The starting design was a 90-residue helical minibinder, modelled against a GSKIP domain-containing protein from Desulfosporosinus.

Target sequence: MNLDILKDLPMFTNPQLEWIEQNLASEFCKKIYDQIVEFDSKLDNDKQVAVRLVNFGQSVTFVVNGLGYSNPSLIRFSGTMPNGSPVELIQHVSQISFLLTSSLRDNPTEPKQEIGFKTE

Starting binder: SDEERERRFVRSFFEEYKREGGSLASLIFILILALVNGFEDIAREVIRYMLKNYPEEYSQLIRIVRRHLEEEEHIRMLERLVEEVEIEAQ

Structure prediction before any mutation:
Amino acid sequence: MNLDILKDLPMFTNPQLEWIEQNLASEFCKKIYDQIVEFDSKLDNDKQVAVRLVNFGQSVTFVVNGLGYSNPSLIRFSGTMPNGSPVELIQHVSQISFLLTSSLRDNPTEPKQEIGFKTE
Amino acid sequence: SDEERERRFVRSFFEEYKREGGSLASLIFILILALVNGFEDIAREVIRYMLKNYPEEYSQLIRIVRRHLEEEEHIRMLERLVEEVEIEAQ
């Protein structure tokens, strides 16, 4: 028997973990989405959930209206700046730092927009 | 403070995981969050939990986390905590 072949065998390899590693962004995105929806559900009706993200030593706060991902490792936060401009901000799973907060709605008498979740 | 809110978020996520279970992706996520935010106490607890509850997957879990850390500071933190936990377990 060639014992060198036995030494070259990988450590225990769980196929579920192999899949998870290729799909980290989508799995993380599901968890982040759940937290955002939960936080938003507890806000007064005149408020909507906002996210603060730290990028390049600078923080950005915007009303979040969507989450997306690009597997294996990129998560996209989408939303609207206070001045109404659209924003998209991408974070790598190794650099995720976000804080949930709230912002007053411009039109509190209209139905609150749902937070989109892009599964692709 | 913002740090305290982030710490409570990561802590509550891990406590919920311990109570209800979940996918191994969630454990990877919690550990990365703790490391990136410098919450060493939480990170140590997650590593300890992985070793105790998923001994067969443990090495692969740590390897995945390590491969997905970009900053040397976070990698060194992971390696130190792993060594500490493994010495405890002997």

Helix 2 of the binder laid Ile28, Phe29 and Ile32 against target Phe28. Helix 4 ran past target Leu17 and Glu21, while helix 1 reached the strand carrying target Phe98 and Leu99. All structures and binding effects here were computed rather than measured, and may be mistaken.

The first candidate, carrying p.Asn37Thr and p.Gln60Lys, was predicted to bind far less tightly than its parent, the starting design. Binder Asn37 had only grazed target Ile96 and Ser97, but Gln60, on helix 4, had rested on target Leu17 and hydrogen-bonded to the backbone of Asn14. Lysine may have disrupted that bond, though no reliable pose emerged and neither mutation was tested alone.

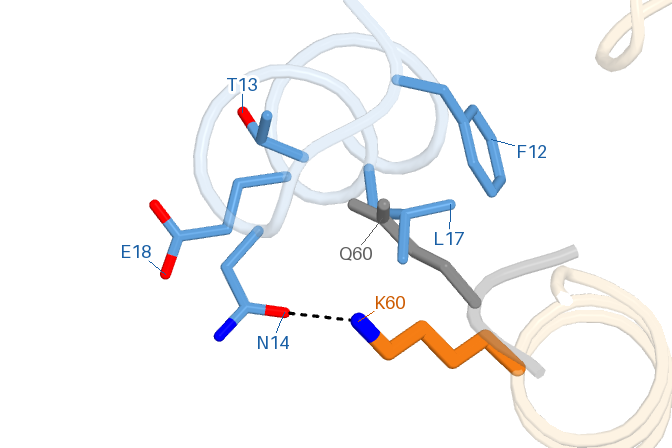
The p.Gln60Lys site near target Asn14 and Leu17, with the old side chain gray, the new one orange and target residues blue. Each close-up shows one of several predicted models, with close polar atoms joined by dashes; some don't hold up in repeat predictions, and the text doesn't count them.

Swapped into the parent, p.Ile28Thr severely impaired predicted binding. The isoleucine had leaned on target Phe28, and the candidate could not be placed with confidence. Threonine is smaller and carries a hydroxyl, probably a poor match for this greasy patch.

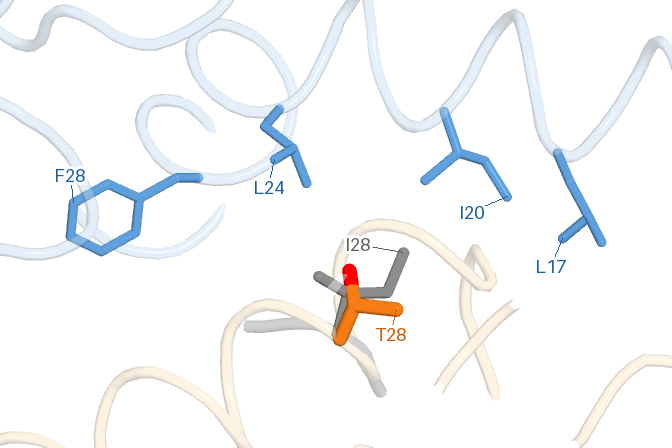
Binder p.Ile28Thr beside target Ile20, Leu24 and Phe28.

Following p.Leu24Val, the target was expected to be bound less well than by the parent. Binder Leu24, on helix 2, had packed against target Leu17, whereas valine only brushed Leu17 and Ile20. Both side chains are hydrophobic, which suggests that reach mattered.

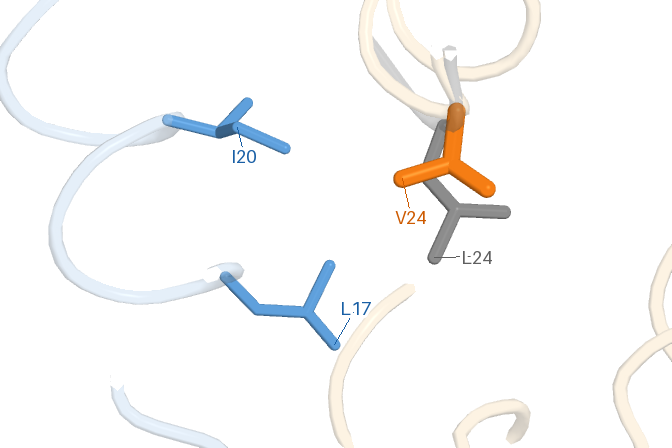
Binder p.Leu24Val with target Leu17 and Ile20.

The computed outcome for p.Leu24Asn with p.Phe29Tyr, relative to the parent, was a large loss. Binder Leu24 had covered target Leu17, and Phe29 had nestled among target Phe28, Lys31 and Ile32. Both mutations brought polar groups to largely nonpolar contacts, a plausible cost, but there was no dependable pose to inspect.

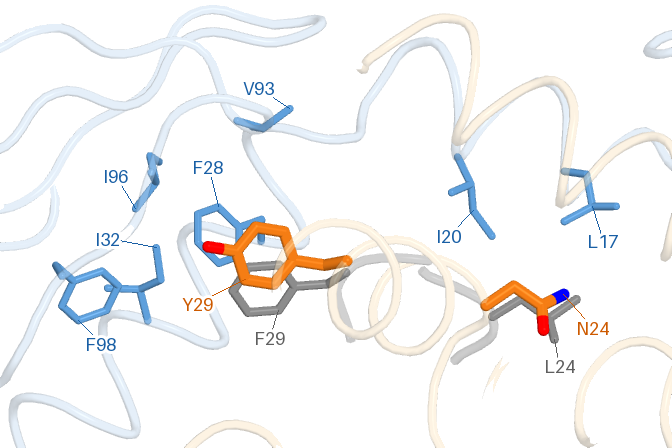
Binder p.Leu24Asn and p.Phe29Tyr amid target Leu17, Ile20, Phe28 and Ile32.

The candidate with p.Ile32Trp and p.Gln60Gly was modelled as binding much more weakly than the parent. Its position on the target was uncertain. Tryptophan may have been too bulky where binder Ile32 had met target Phe28, while glycine removed the side chain that had bonded to target Asn14 and could have loosened helix 4.

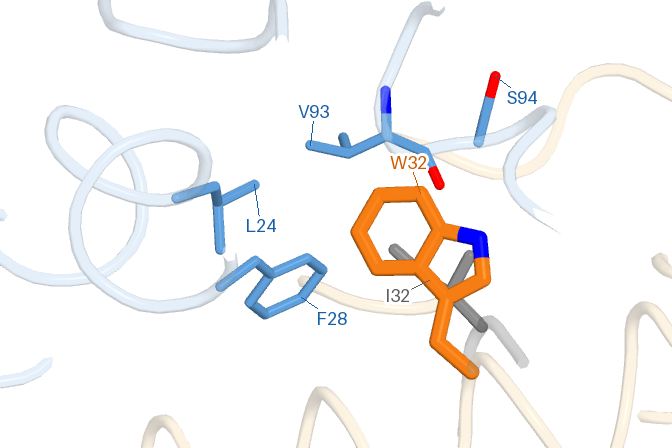
Binder p.Ile32Trp near target Leu24, Phe28, Val93 and Ser94.

Introduced together, p.Phe29Tyr and p.Arg63Lys sharply weakened predicted binding, leaving no trustworthy pose. Binder Arg63, on helix 4, had scarcely reached target Met11, so suspicion fell on the hydroxyl added where Phe29 had met target Phe28. Both candidates containing this tyrosine fared badly, although neither isolated it.

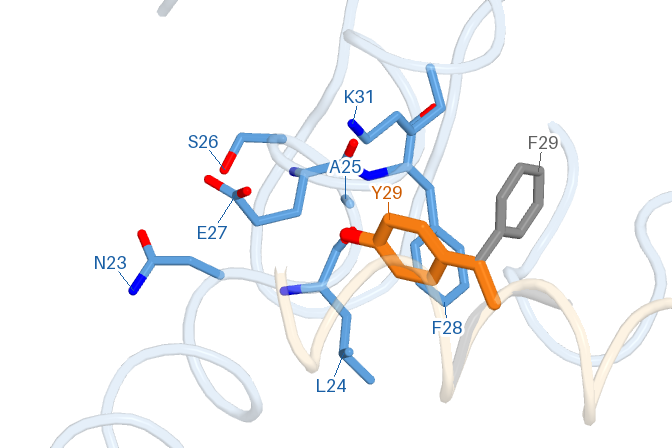
Binder p.Phe29Tyr overlaid on the parent's pose, near target Glu27, Phe28 and Lys31.

With p.Ala25Lys and p.Ser59Lys, the target was predicted to be held far more loosely than by the parent. Binder Ala25, on helix 2, had sat against target Ile20 and Glu27, while Ser59, on helix 4, had only skimmed target Met11. No convincing pose emerged, but a long lysine may not have fitted the alanine's space.

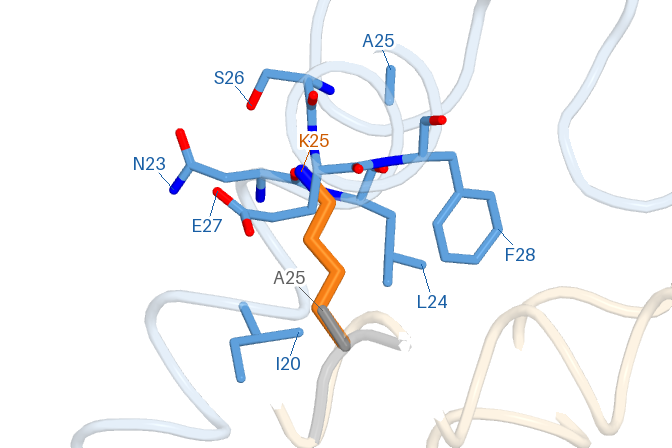
Binder p.Ala25Lys overlaid on the parent's pose, near target Ile20, Leu24 and Glu27.

For p.Arg5Gln with p.Ile28Val, the predicted result against the parent was a loss. On helix 1, Gln5 traded packing on target Leu99 for a hydrogen bond to the backbone of Leu100. Binder Val28 touched target Leu24 instead of Phe28. Elsewhere, binder Leu33 left target Ile96, and His68 lost its hydrogen bond to target Glu21. Thinner packing along helix 2 may have contributed.

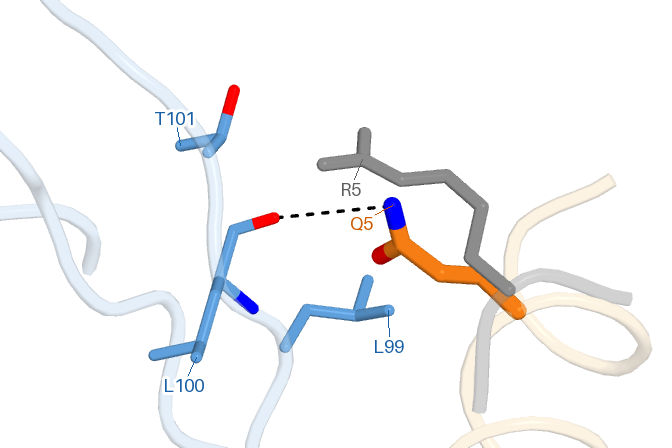
Binder p.Arg5Gln alongside target Leu99, Leu100 and Thr101.

The candidate bearing p.Glu6Leu and p.Glu70Leu was predicted to bind far more tightly than the parent. On helix 1, Glu6 had hardly touched the target, whereas Leu6 packed against target Leu99. In the loop after helix 4, position 70 moved from target Ser94 to His92 and Gln95. Binder Ile32 and His68 also gained contacts with target Ser94. Leucine is easier to bury than charged glutamate, which could have helped at either site. Both mutations passed into the new parent.

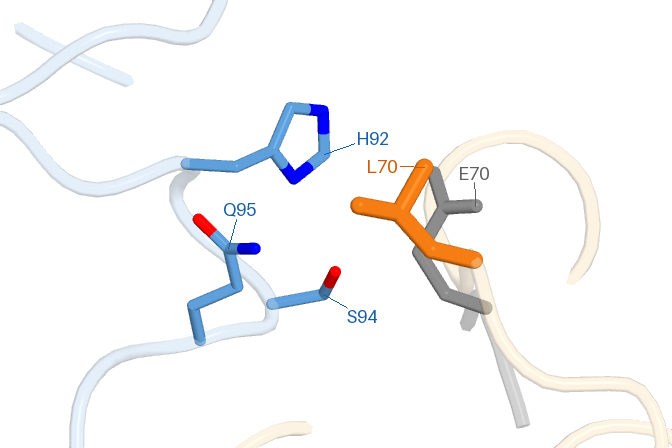
Binder p.Glu70Leu beside target His92, Ser94 and Gln95.

Placed in this parent, p.Ser26Ile left predicted binding about the same and was not kept. Binder Ser26, on helix 2, had both touched and hydrogen-bonded to target Lys31, and isoleucine retained only the packing. The bond was apparently dispensable, or offset by the larger nonpolar surface.

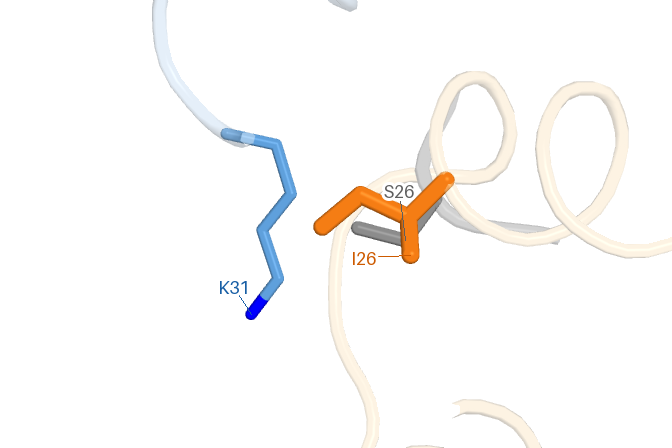
Binder p.Ser26Ile next to target Lys31.

Following p.Arg5Gln and p.His68Phe, the target was expected to be bound better than by the parent. On helix 4, Phe68 gave up histidine's hydrogen bonds to target Glu21 and Ser73, but extended its packing from target Glu21 and Leu24 to Pro72, Ser73, His92 and Val93. Binder Gln5 stayed on target Leu99 and lost a bond to the backbone of Leu100. The well-enclosed ring seemed the likelier contributor, though it was not tested alone. This candidate became the parent.

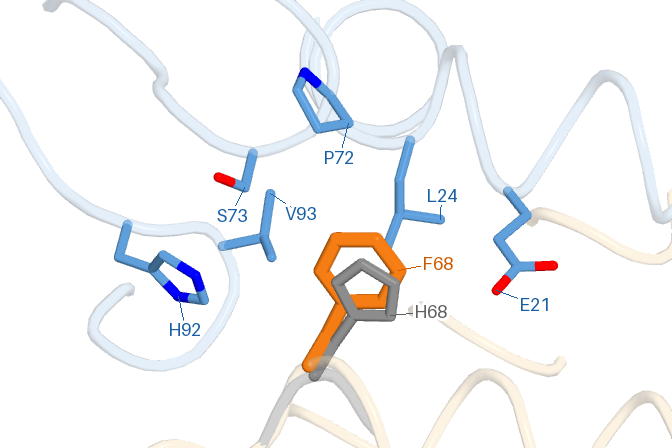
Binder p.His68Phe among target Glu21, Leu24, Pro72, Ser73, His92 and Val93.

The modelled outcome for p.Phe9Asn, compared with that parent, was a gain. Binder Phe9, on helix 1, had packed against target Gln35 and Phe98, yet asparagine only grazed Phe98 and Leu99, so the local contacts did not explain the result. Removing the ring may have let neighbours settle: binder Leu6, Phe29 and Leu33 newly reached target Val54, Ile96 and Ser97, respectively. The mutation was carried forward.

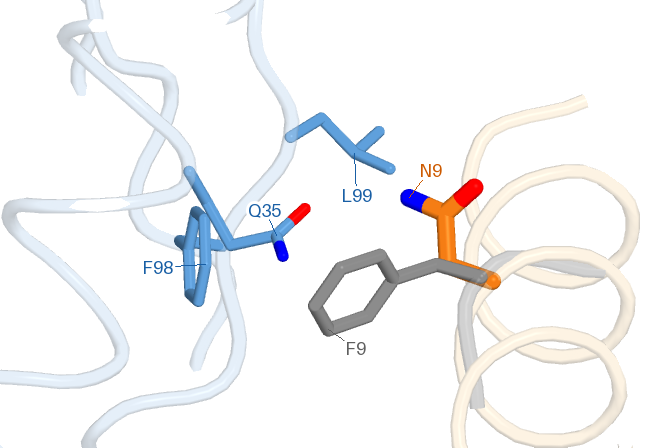
Binder p.Phe9Asn with target Gln35, Phe98 and Leu99.

The candidate combining p.Ile28Val and p.Leu33Phe was computed to bind much less tightly than the updated parent. Binder Val28 still touched target Leu24 and Phe28, while position 33 switched from target Ile96 and Ser97 to Phe98. Binder Ser23 and Ser26 lost contacts with target Lys31, and Phe29 left target Ile96, hinting that the pair had shifted helix 2.

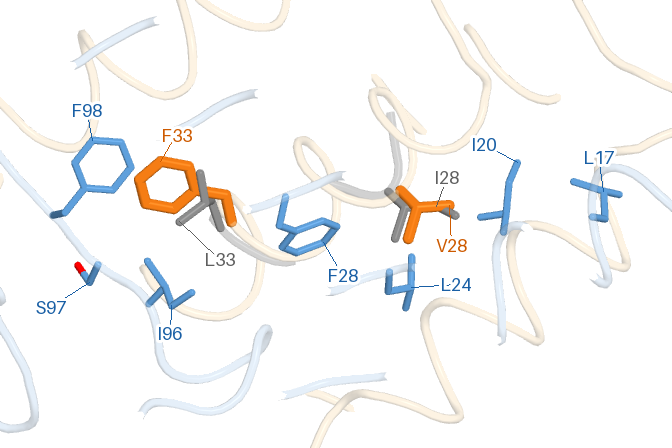
Binder p.Ile28Val and p.Leu33Phe near target Leu24, Phe28, Ile96 and Phe98.

Swapped into the parent, p.Ile28Val and p.Glu57Ala greatly reduced predicted binding. Binder Val28 kept target Leu24 but lost Phe28. On helix 4, Glu57 had lain against target Asn14 and Leu17, whereas alanine barely reached Leu17. Every candidate with Val28 had lost ground, suggesting that isoleucine's extra carbon mattered, although valine always came with another mutation.

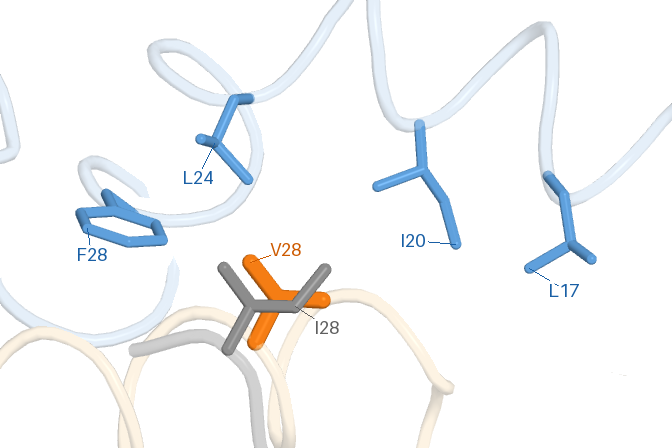
Binder p.Ile28Val facing target Leu17, Ile20, Leu24 and Phe28.

After p.Leu6His and p.Leu70Asn, the predicted grip on the target was far weaker than the parent's. Binder Leu6 had covered target Val54, Ser97 and Leu99, while histidine packed only on Leu99 and hydrogen-bonded to Ser97. Binder Asn70 replaced packing on target His92 with hydrogen bonds to His92 and Ser94. Because polar groups must shed water to form such bonds, these probably could not repay the lost hydrophobic contact.

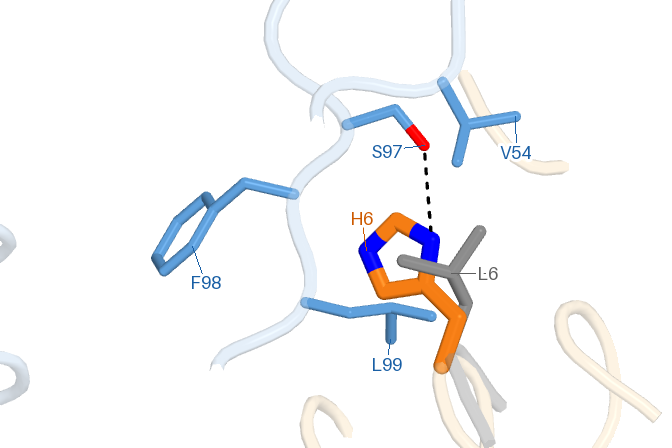
Binder p.Leu6His beside target Val54, Ser97 and Leu99.

The predicted outcome for p.Phe68Tyr, set against the parent, was a loss. Tyrosine kept most of the ring's contacts, but exchanged packing on target Glu21 for a hydrogen bond to its backbone. Binder Phe29 and Leu33 both lost target Ile96, so accommodating the hydroxyl may have disturbed the fit elsewhere.

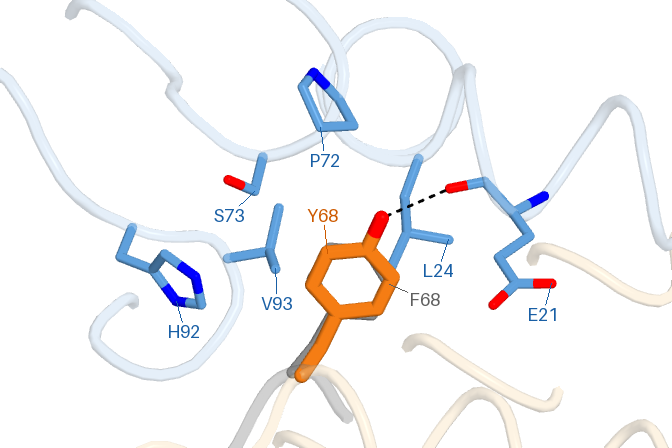
Binder p.Phe68Tyr among target Glu21, Leu24, Pro72 and His92.

The best design overall carried p.Arg5Gln, p.Glu6Leu, p.Phe9Asn, p.His68Phe and p.Glu70Leu, and was predicted to bind far better than the start.

Final binder: SDEEQLRRNVRSFFEEYKREGGSLASLIFILILALVNGFEDIAREVIRYMLKNYPEEYSQLIRIVRRFLLEEEHIRMLERLVEEVEIEAQ

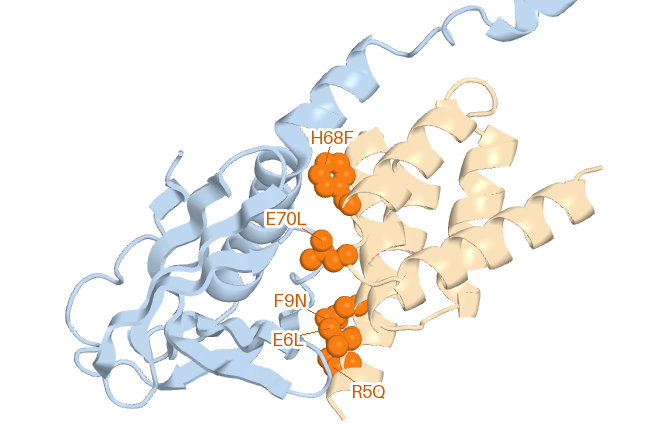
The final complex, with the target pale blue, the binder pale orange and side chains that differ from the start as orange spheres.

The predictions favored a hydrophobic helix 2 spanning target Leu17, Phe28 and Ile96. Single mutations supported leucine at binder position 24 and isoleucine at 28, while paired ones more tentatively supported keeping Ala25, Phe29, Ile32 and Leu33. On helix 4, the best design retained Glu57 and Gln60 against target Asn14 and Leu17, and Arg67 in a salt bridge with target Glu21.

Around that core, the models preferred leucines at binder positions 6 and 70, tested as a pair, facing target Leu99 and His92. They also favored phenylalanine at 68, beside target Pro72 and Val93, and asparagine over phenylalanine at 9, while position 26 accepted serine or isoleucine. They argued against shortening, enlarging or adding polarity to the core side chains, and against trading nonpolar packing at 6, 68 and 70 for extra hydrogen bonds.